# A minibinder interface on corrinoid adenosyltransferase

Target, a bacterial corrinoid adenosyltransferase: MKTFNKRGDGGETSLLYGGRVPKNDPHCEAYGTIDEAVSALGLARALVRKERVQDILQDIQPELFIVGSEMATLAEQYHKLAAKHRVVTEEMVDRLETIIEELEGDMEMPKTFIMPGASPGAAALDLARTIIRRAERRAVALKKQNMLSNERVLHYLNRLADLIYTLARYEEG

Starting binder, 82 residues: DEKIDELVEKIYSILKNSKGKTNLEVFAEIAQPFLDFLSEKQDGEAIYQLAGALAWEVVEKLRGEPDYEKLKELVDFLASDD

A model of the two together, with the target as the first chain:
């Protein structure tokens, strides 16, 4: 693939399995925010010092492409995407919960307000968390318009924000 | 068909030669062939998401035990998705 072509210069783009939409369509806002979250997690992975945090992020970062592909697919085309378990599943959500529980077992969670910024890695994780929460709001917008076929996306993003919060606290301690 | 077979062979070779690499390194190597294949069928930035999703599925399911027939099964739907 070349670095650029000019097909998107008119302010429109193609969604997966068909459909051209304006680049500010709710689908584009949603998967664009997922793409931003992947970049923010990449920054965090580059800055964190604890290997355990790095290892967890290595598996989470690419998993977000599954979420992004769902958000880039029109509801009427969702069945084409979902045919082979390339969509968010309960197992994916459960895995996030398991990681959180393991981390909590190895630390004490703070009971007071935390101001982000204690270290570069923890600060980057906190930024990524807020971007993931924005992605969740974009997924809610899709759901309100009957454009989100898989509600587990909402569960996943909500839980991922919890995991990233936990990772930031773990990285600090 | 021929393009699907070429894609499968390229990805299988990446998997077979992946010892010592991190999952993200293997992911990136696999994502590029998927992206190249998809970009011939449609334009837009959405294919980036699908290429990554497919690449991660391959890493998760097949890196530990590469299997040509399972890989072909995972990607054959691309030939029928029109």
């Amino acid at each position: 693939m070349k670095t650029f072509n000019k097909r998107g210069d008119g302010g429109e783009t193609s969604l997966l399995y068909g459909g051209r939409v304006p680049k500010n369509d709710p689908h584009c806002e949603a998967y664009g925010t997922i793409d931003e979250a992947v970049s923010a997690l990449g920054l965090a992975r580059a800055l964190v010092r604890k290997e355990r945090v790095q290892d967890i992020l290595q598996d989470i970062q690419p998993e977000l492409f599954i979420v992004g592909s769902e958000m880039a697919t029109l509801a009427e085309q969702y069945h084409k995407l979902a045919a082979k378990h390339r969509v968010v599943t309960e197992e994916m959500v459960d895995r996030l919960e398991t990681i959180i529980e393991e981390l909590e077992g190895d630390m004490e969670m703070p009971k007071t307000f935390i101001m982000p910024g204690a270290s570069p890695g923890a600060a980057a994780l906190d930024l990524a968390r807020t971007i993931i929460r924005r992605a969740e709001r974009r997924a809610v917008a899709l759901k309100k318009q009957n454009m989100l076929s898989n509600e587990r996306v909402l569960h996943y993003l909500n839980r991922l924000a919890d995991l990233i919060y936990t990772l930031a606290r773990y990285e600090e301690g | 068909d021929e393009k699907i077979d070429e894609l499968v062979e390229k990805i299988y070779s990446i998997l077979k030669n992946s010892k010592g690499k991190t999952n993200l390194e293997v992911f990136a190597e696999i994502a590029q062939p998927f992206l190249d294949f998809l970009s011939e069928k449609q334009d837009g930035e959405a294919i980036y998401q699908l290429a990554g999703a497919l690449a991660w599925e391959v890493v998760e399911k097949l890196r530990g035990e590469p299997d040509y027939e399972k890989l072909k099964e995972l990607v054959d739907f691309l030939a029928s998705d029109d």

The binder's helix 3 lies across target Leu15, Leu16, Tyr31 and the helix bearing Pro62, Phe65 and Ile66. Its helix 2 also meets Pro62 and Phe65, while helix 4 reaches target Lys84.

All structures and binding outcomes here are computer predictions, not measurements. Each step modifies the current lead, the best design so far, and is compared with it.

## Helix 3 and its neighbours

Step 1 makes Q49R, A53G, K61E and D81L. Binder Gln49 touches target Tyr31, Gly68 and Ser69, and Ala53 touches Phe65 and Ile66; the other two lack lasting contacts. The set is flagged for a possible large affinity loss. Arg49 forms a salt bridge with target Asp35 and Leu81 reaches Tyr17, but Gly53 gives up most of its packing and may loosen the helix.

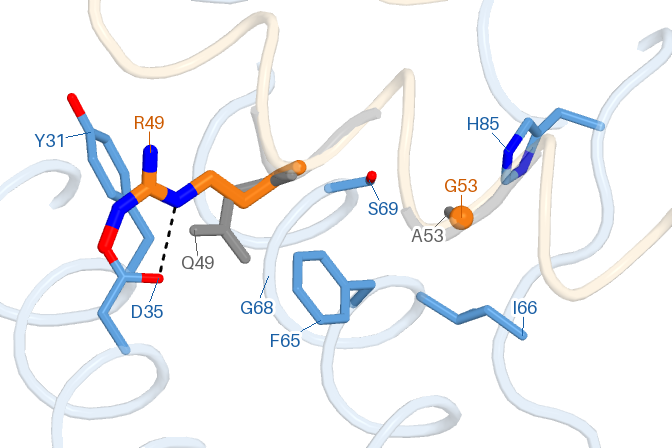
Q49R and A53G near target Asp35, Phe65 and Ile66, with old side chains gray, new ones orange and target residues blue. Only one of the repeated predictions is pictured each time, with dashes for its possible hydrogen bonds; some don't hold up in repeat predictions, and the text doesn't count them.

Step 2 combines A46M, Y48F, W56M and E73W. Binder Ala46 meets target Leu15, Leu16 and Tyr31, Tyr48 meets Phe65, and Trp56 covers Asp59, Pro62 and Glu63; Glu73 has no partner. Against the current lead, this likely loses heavily on binding. Met46 adds target Ala72, but Met56 keeps only Pro62, so losing the broad ring may contribute.

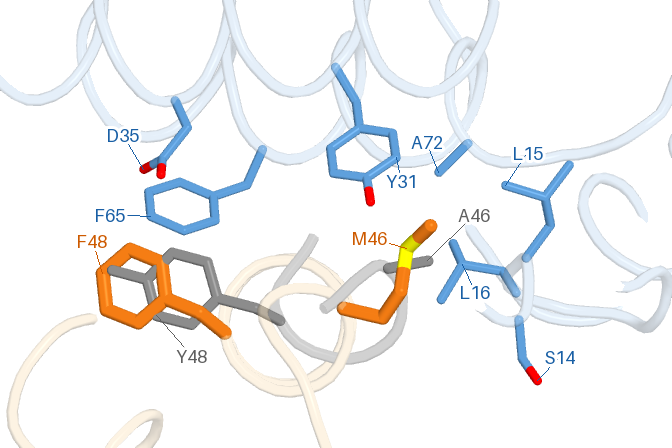
A46M and Y48F near target Leu15, Leu16, Phe65 and Ala72.

Step 3 tries F27M, Q49V, A53W and L54D. Binder Phe27 rests on target Pro62 and Phe65, Gln49 and Ala53 sit as before, and Leu54 makes no lasting contact. The variant is predicted to bind about as well as the lead, which stays. Trp53 extends to target His85 and Arg86, and Asp54 hydrogen-bonds to His85, while Val49 loses Tyr31. Gains and losses may cancel.

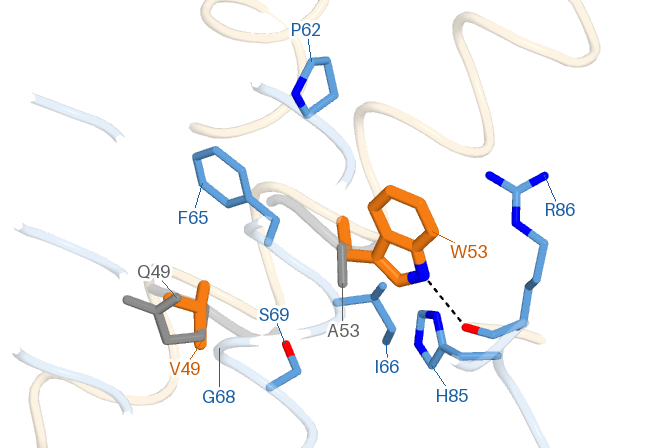
A53W and Q49V near target Phe65, Ser69, His85 and Arg86.

Step 4 applies L35R, A46I, E73A and F77Y. Binder Leu35 touches target Met1, Ala46 the leucine pair and Tyr31, and Phe77 Lys84; Glu73 is free. Binding is expected to weaken sharply. Ile46 adds target Ala72 and Tyr77 bonds to the Ala83 backbone, but binder Gln49 loses Tyr31 and Ser69, perhaps displaced by the bulk at position 46.

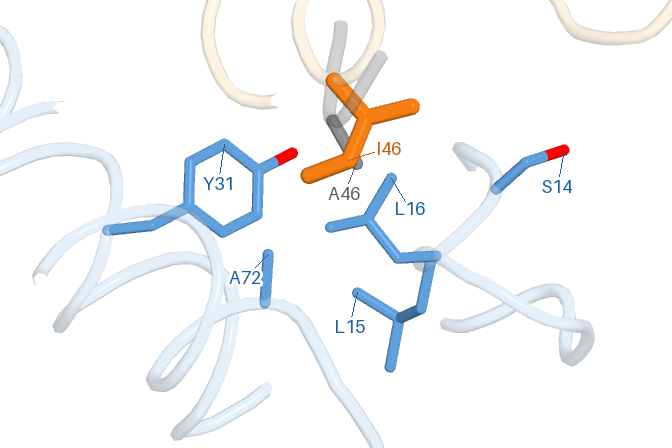
A46I near target Leu15, Leu16, Tyr31 and Ala72.

Step 5 pairs E45M with A53F. Binder Glu45 grazes target Thr13 and Tyr31, and Ala53 sits against Phe65 and Ile66. Modelling suggests much poorer binding. Both new side chains gain contacts, yet binder Leu24 and Phe27 leave target Pro62, and Gln42 loses its bond to Leu15. The added bulk may shift how the binder sits.

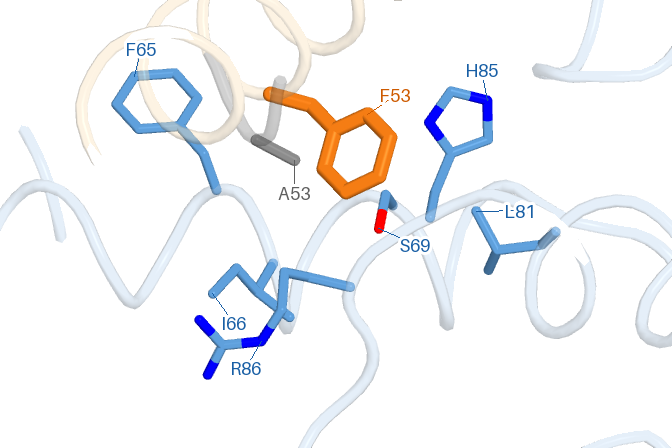
A53F near target Phe65, Ile66, Leu81 and His85.

Step 6 makes E40D and Q49H, still on the starting design. Binder Glu40 has no lasting partner, while Gln49 lies against target Tyr31, Gly68 and Ser69. The pair is flagged for a possible affinity gain and becomes the current lead. His49 keeps those contacts, adds target Ile34 and Asp35, and hydrogen-bonds to the Tyr31 backbone. A compact polar ring probably suits this partly polar recess, though it is not tested apart from E40D.

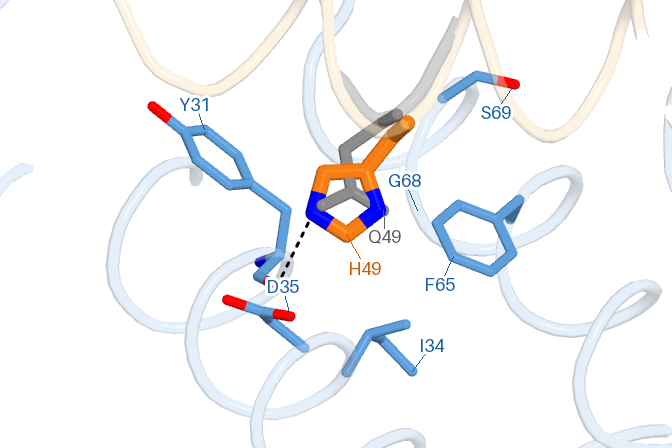
Q49H among target Tyr31, Ile34, Asp35, Gly68 and Ser69.

## The polar rim and the leucine patch

Step 7 combines E57R and S80A. Binder Glu57 lies against target Arg86, and Ser80 makes a backbone hydrogen bond with Lys84. Against the current lead, this likely loses on binding. The backbone bond survives, but Arg57 holds no contact, plausibly because target Arg86 repels it.

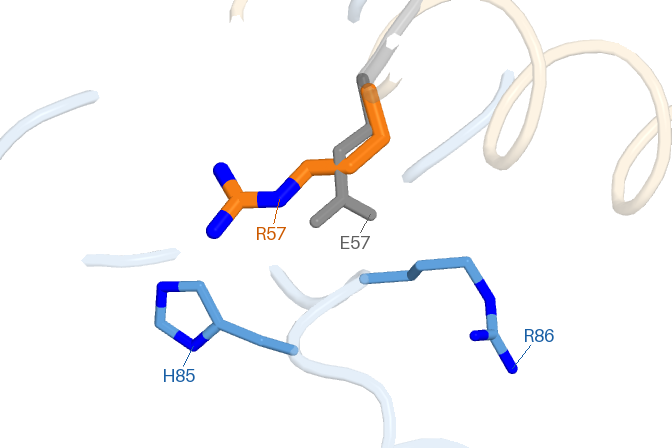
E57R near target His85 and Arg86.

Step 8 tries Q42D and A46G. Binder Gln42 bonds to the backbone of target Leu15, and Ala46 nestles against Leu15 and Leu16. The variant is predicted to bind worse. Asp42 bonds to target Ser14 instead, and Gly46 only brushes Leu16 and Ala72. Losing either the backbone bond or the methyl group could be responsible.

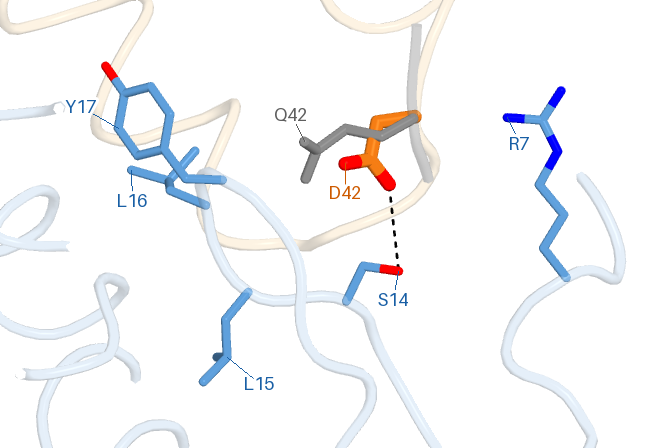
Q42D near target Arg7, Ser14 and Leu15.

Step 9 applies Y48R alone, replacing a binder ring that leans on target Phe65. Predicted binding stays about the same, and the lead is retained. Arg48 hardly reaches Phe65, and binder His49 switches its hydrogen bond from target Tyr31 to Asp35. The tyrosine ring appears dispensable.

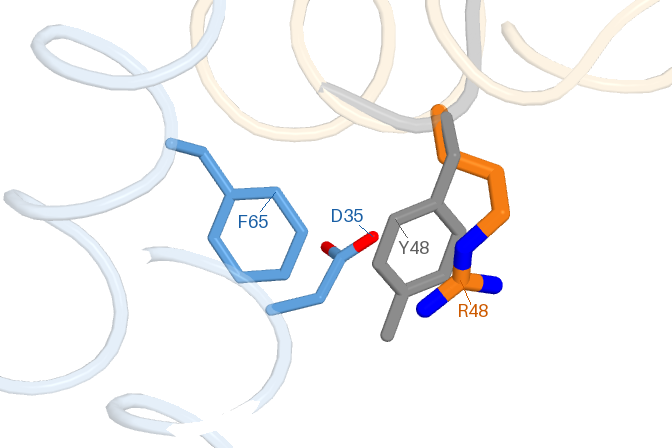
Y48R near target Asp35 and Phe65.

Step 10 makes L35K, A46I, Y48K and L50F. Binder Leu35 grazes target Met1, Ala46 meets the leucine pair, Tyr48 meets Phe65, and Leu50 touches Leu16 and His85. Modelling suggests far poorer binding. Lys48 gains a salt bridge to target Asp35, and Ile46 and Phe50 pack more widely, so the contacts do not readily explain the drop. Crowding at position 46 is again possible.

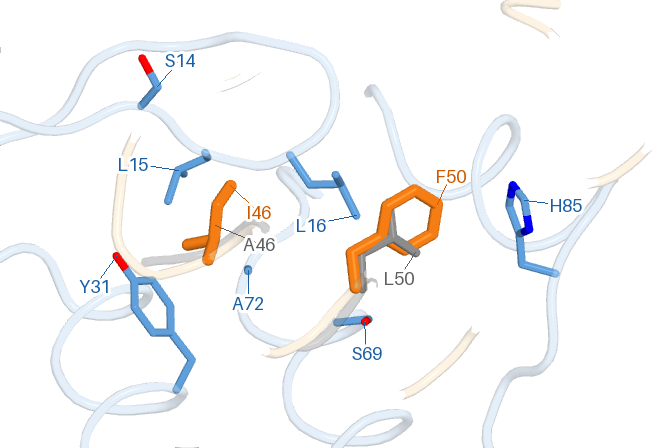
A46I and L50F near target Leu15, Leu16, Ala72 and His85.

## Around target Pro62 and His85

Step 11 combines A31G, E60Q, E73K and F77K. Binder Glu60 pairs with target Arg86 but lies close to Glu63, and Phe77 touches Lys84; the other two lack lasting contacts. The set is flagged for a possible affinity gain, and all four carry forward. Gln60 hydrogen-bonds to target Arg86, and Lys77 still touches Lys84. Relief of the repulsion with Glu63 is a plausible cause, but no substitution is isolated.

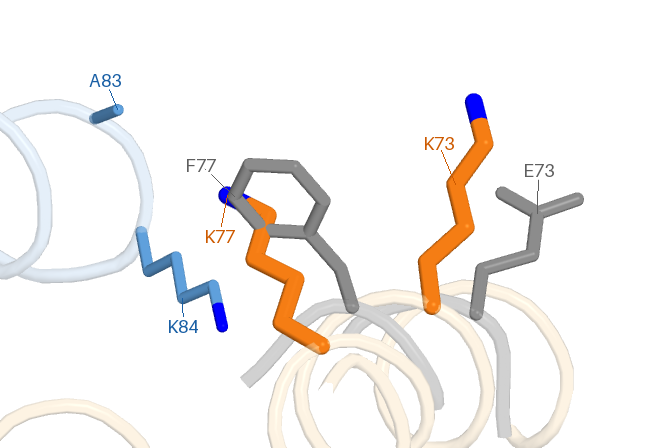
F77K and E73K with target Ala83 and Lys84.

Step 12 tests W56A, where the binder's tryptophan covers target Asp59 and Pro62. Against the current lead, it likely loses on binding. Ala56 keeps only Pro62, suggesting that the ring's wider coverage matters.

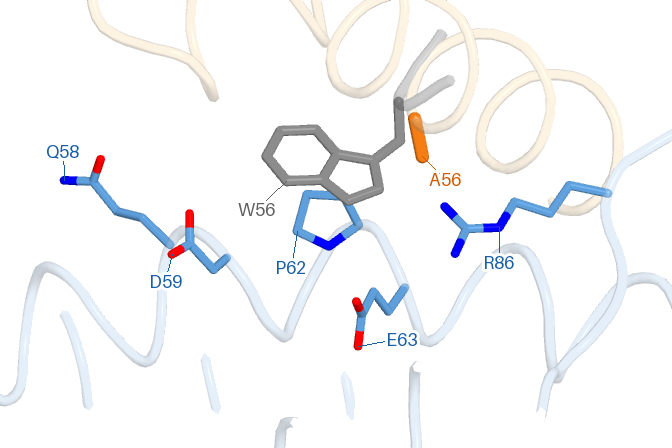
W56A near target Asp59, Pro62 and Glu63.

Step 13 tries W56K at the same contact with target Asp59 and Pro62. The variant is predicted to bind far worse. Lys56 touches only Pro62 and forms no salt bridge with the nearby acids, while binder Glu57 loses target Arg86. A flexible charged chain seems a poor replacement for a flat ring.

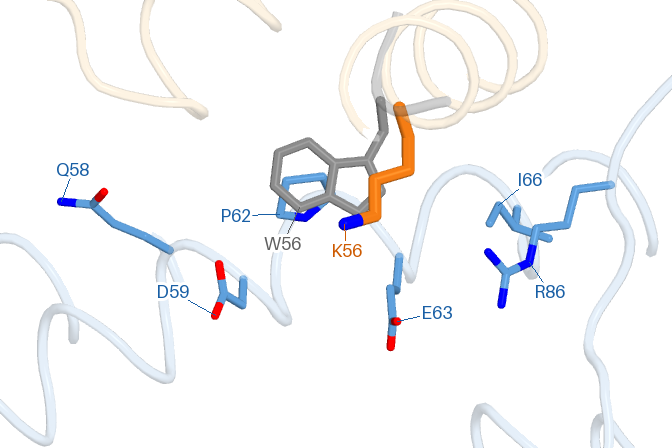
W56K near target Asp59, Pro62, Glu63 and Arg86.

Step 14 applies Q42S, I47T, L50A and L54Y. Binder Gln42 bonds to target Leu15, Ile47 grazes Leu16, Leu50 touches Leu16 and His85, and Leu54 now meets His85. Binding is expected to weaken. Tyr54 gains a hydrogen bond to target Tyr17, but Ser42 loses Leu15 and Ala50 loses His85, which may outweigh it.

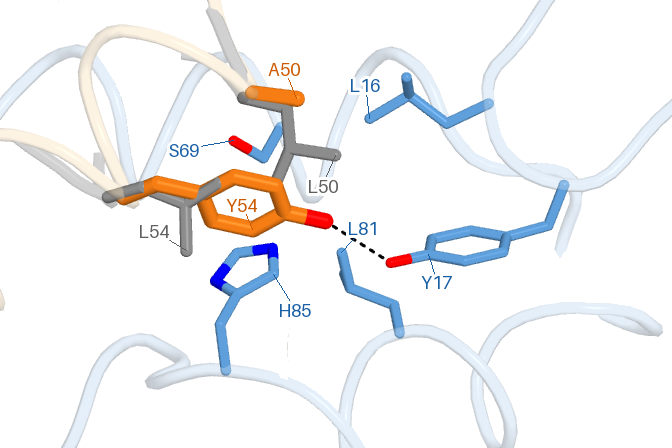
L50A and L54Y near target Leu16, Tyr17 and His85.

Step 15 repeats Y48R on the current lead, where binder Tyr48 still rests on target Phe65. Modelling suggests essentially unchanged binding, and tyrosine stays. Arg48 again only skims Phe65, supporting a minor role for this contact.

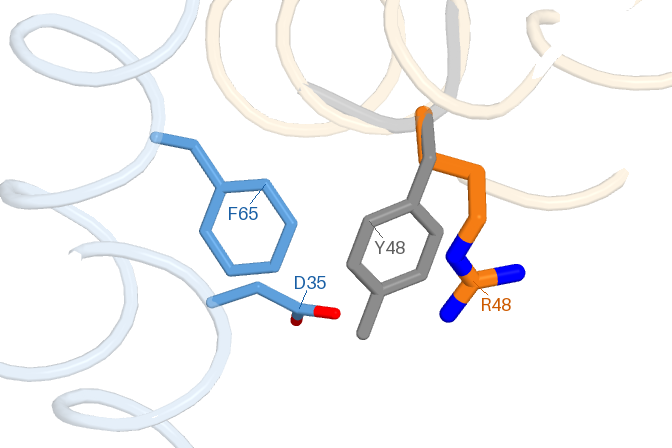
Y48R beside target Asp35 and Phe65.

Step 16 makes L54D alone, where binder Leu54 lies against target His85. It is flagged for a possible affinity gain and is kept. Asp54 hydrogen-bonds to His85, while binder Leu78 gains packing on that histidine and Ser80 adds a bond to target Lys84. A carboxylate probably suits this basic stretch; companion substitutions or the different background may have hidden that in step 3.

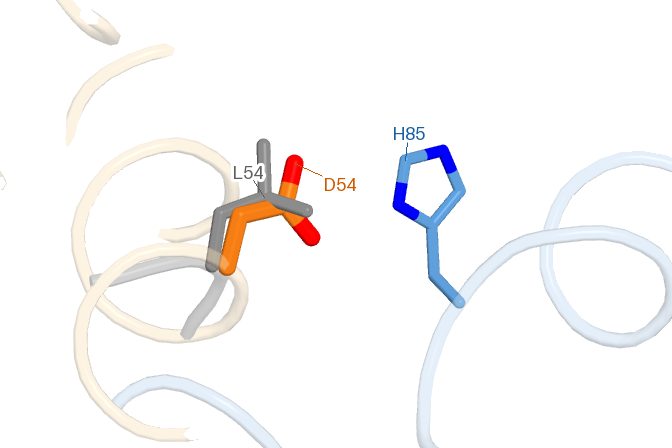
L54D beside target His85.

## What the site favors

The best design comes from step 16 and is predicted to bind far better than the start. It carries A31G, E40D, Q49H, L54D, E60Q, E73K and F77K.

Final binder: DEKIDELVEKIYSILKNSKGKTNLEVFAEIGQPFLDFLSDKQDGEAIYHLAGADAWEVVQKLRGEPDYEKLKKLVDKLASDD

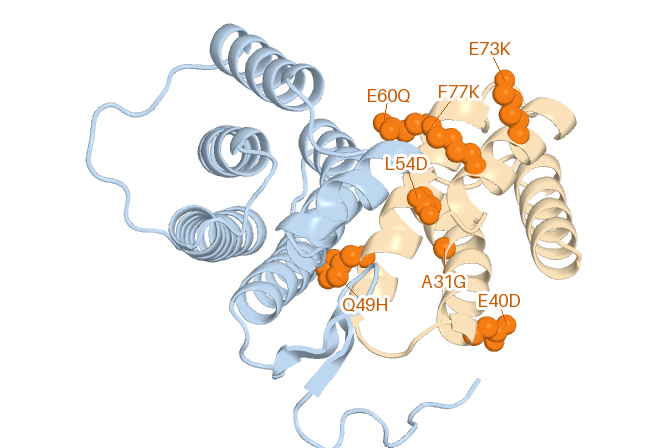
The final complex, with the target pale blue, the binder pale orange and side chains that differ from the start as orange spheres.

The predictions favor a closely fitted hydrophobic centre: binder Leu24, Phe27 and the broad ring of Trp56 around target Pro62, Ala53 against Phe65 and Ile66, and Ala46 and Leu50 on the leucine patch. Around it they favor polar partners, with binder Gln42 and His49 bonding to the target backbone, Asp54 to His85, and Glu57 and Gln60 meeting Arg86. Trp56 and Asp54 have direct support from single substitutions, and position 48 tolerates arginine; the rest is inferred from contacts and combined changes.

The predictions disfavor alanine or lysine at binder position 56. Less certainly, they disfavor arginine at 57, glycine or phenylalanine at 53, and replacing Ala46. Extra contacts alone are a poor guide, since several bulkier variants touch more of the target locally yet are predicted to bind much worse.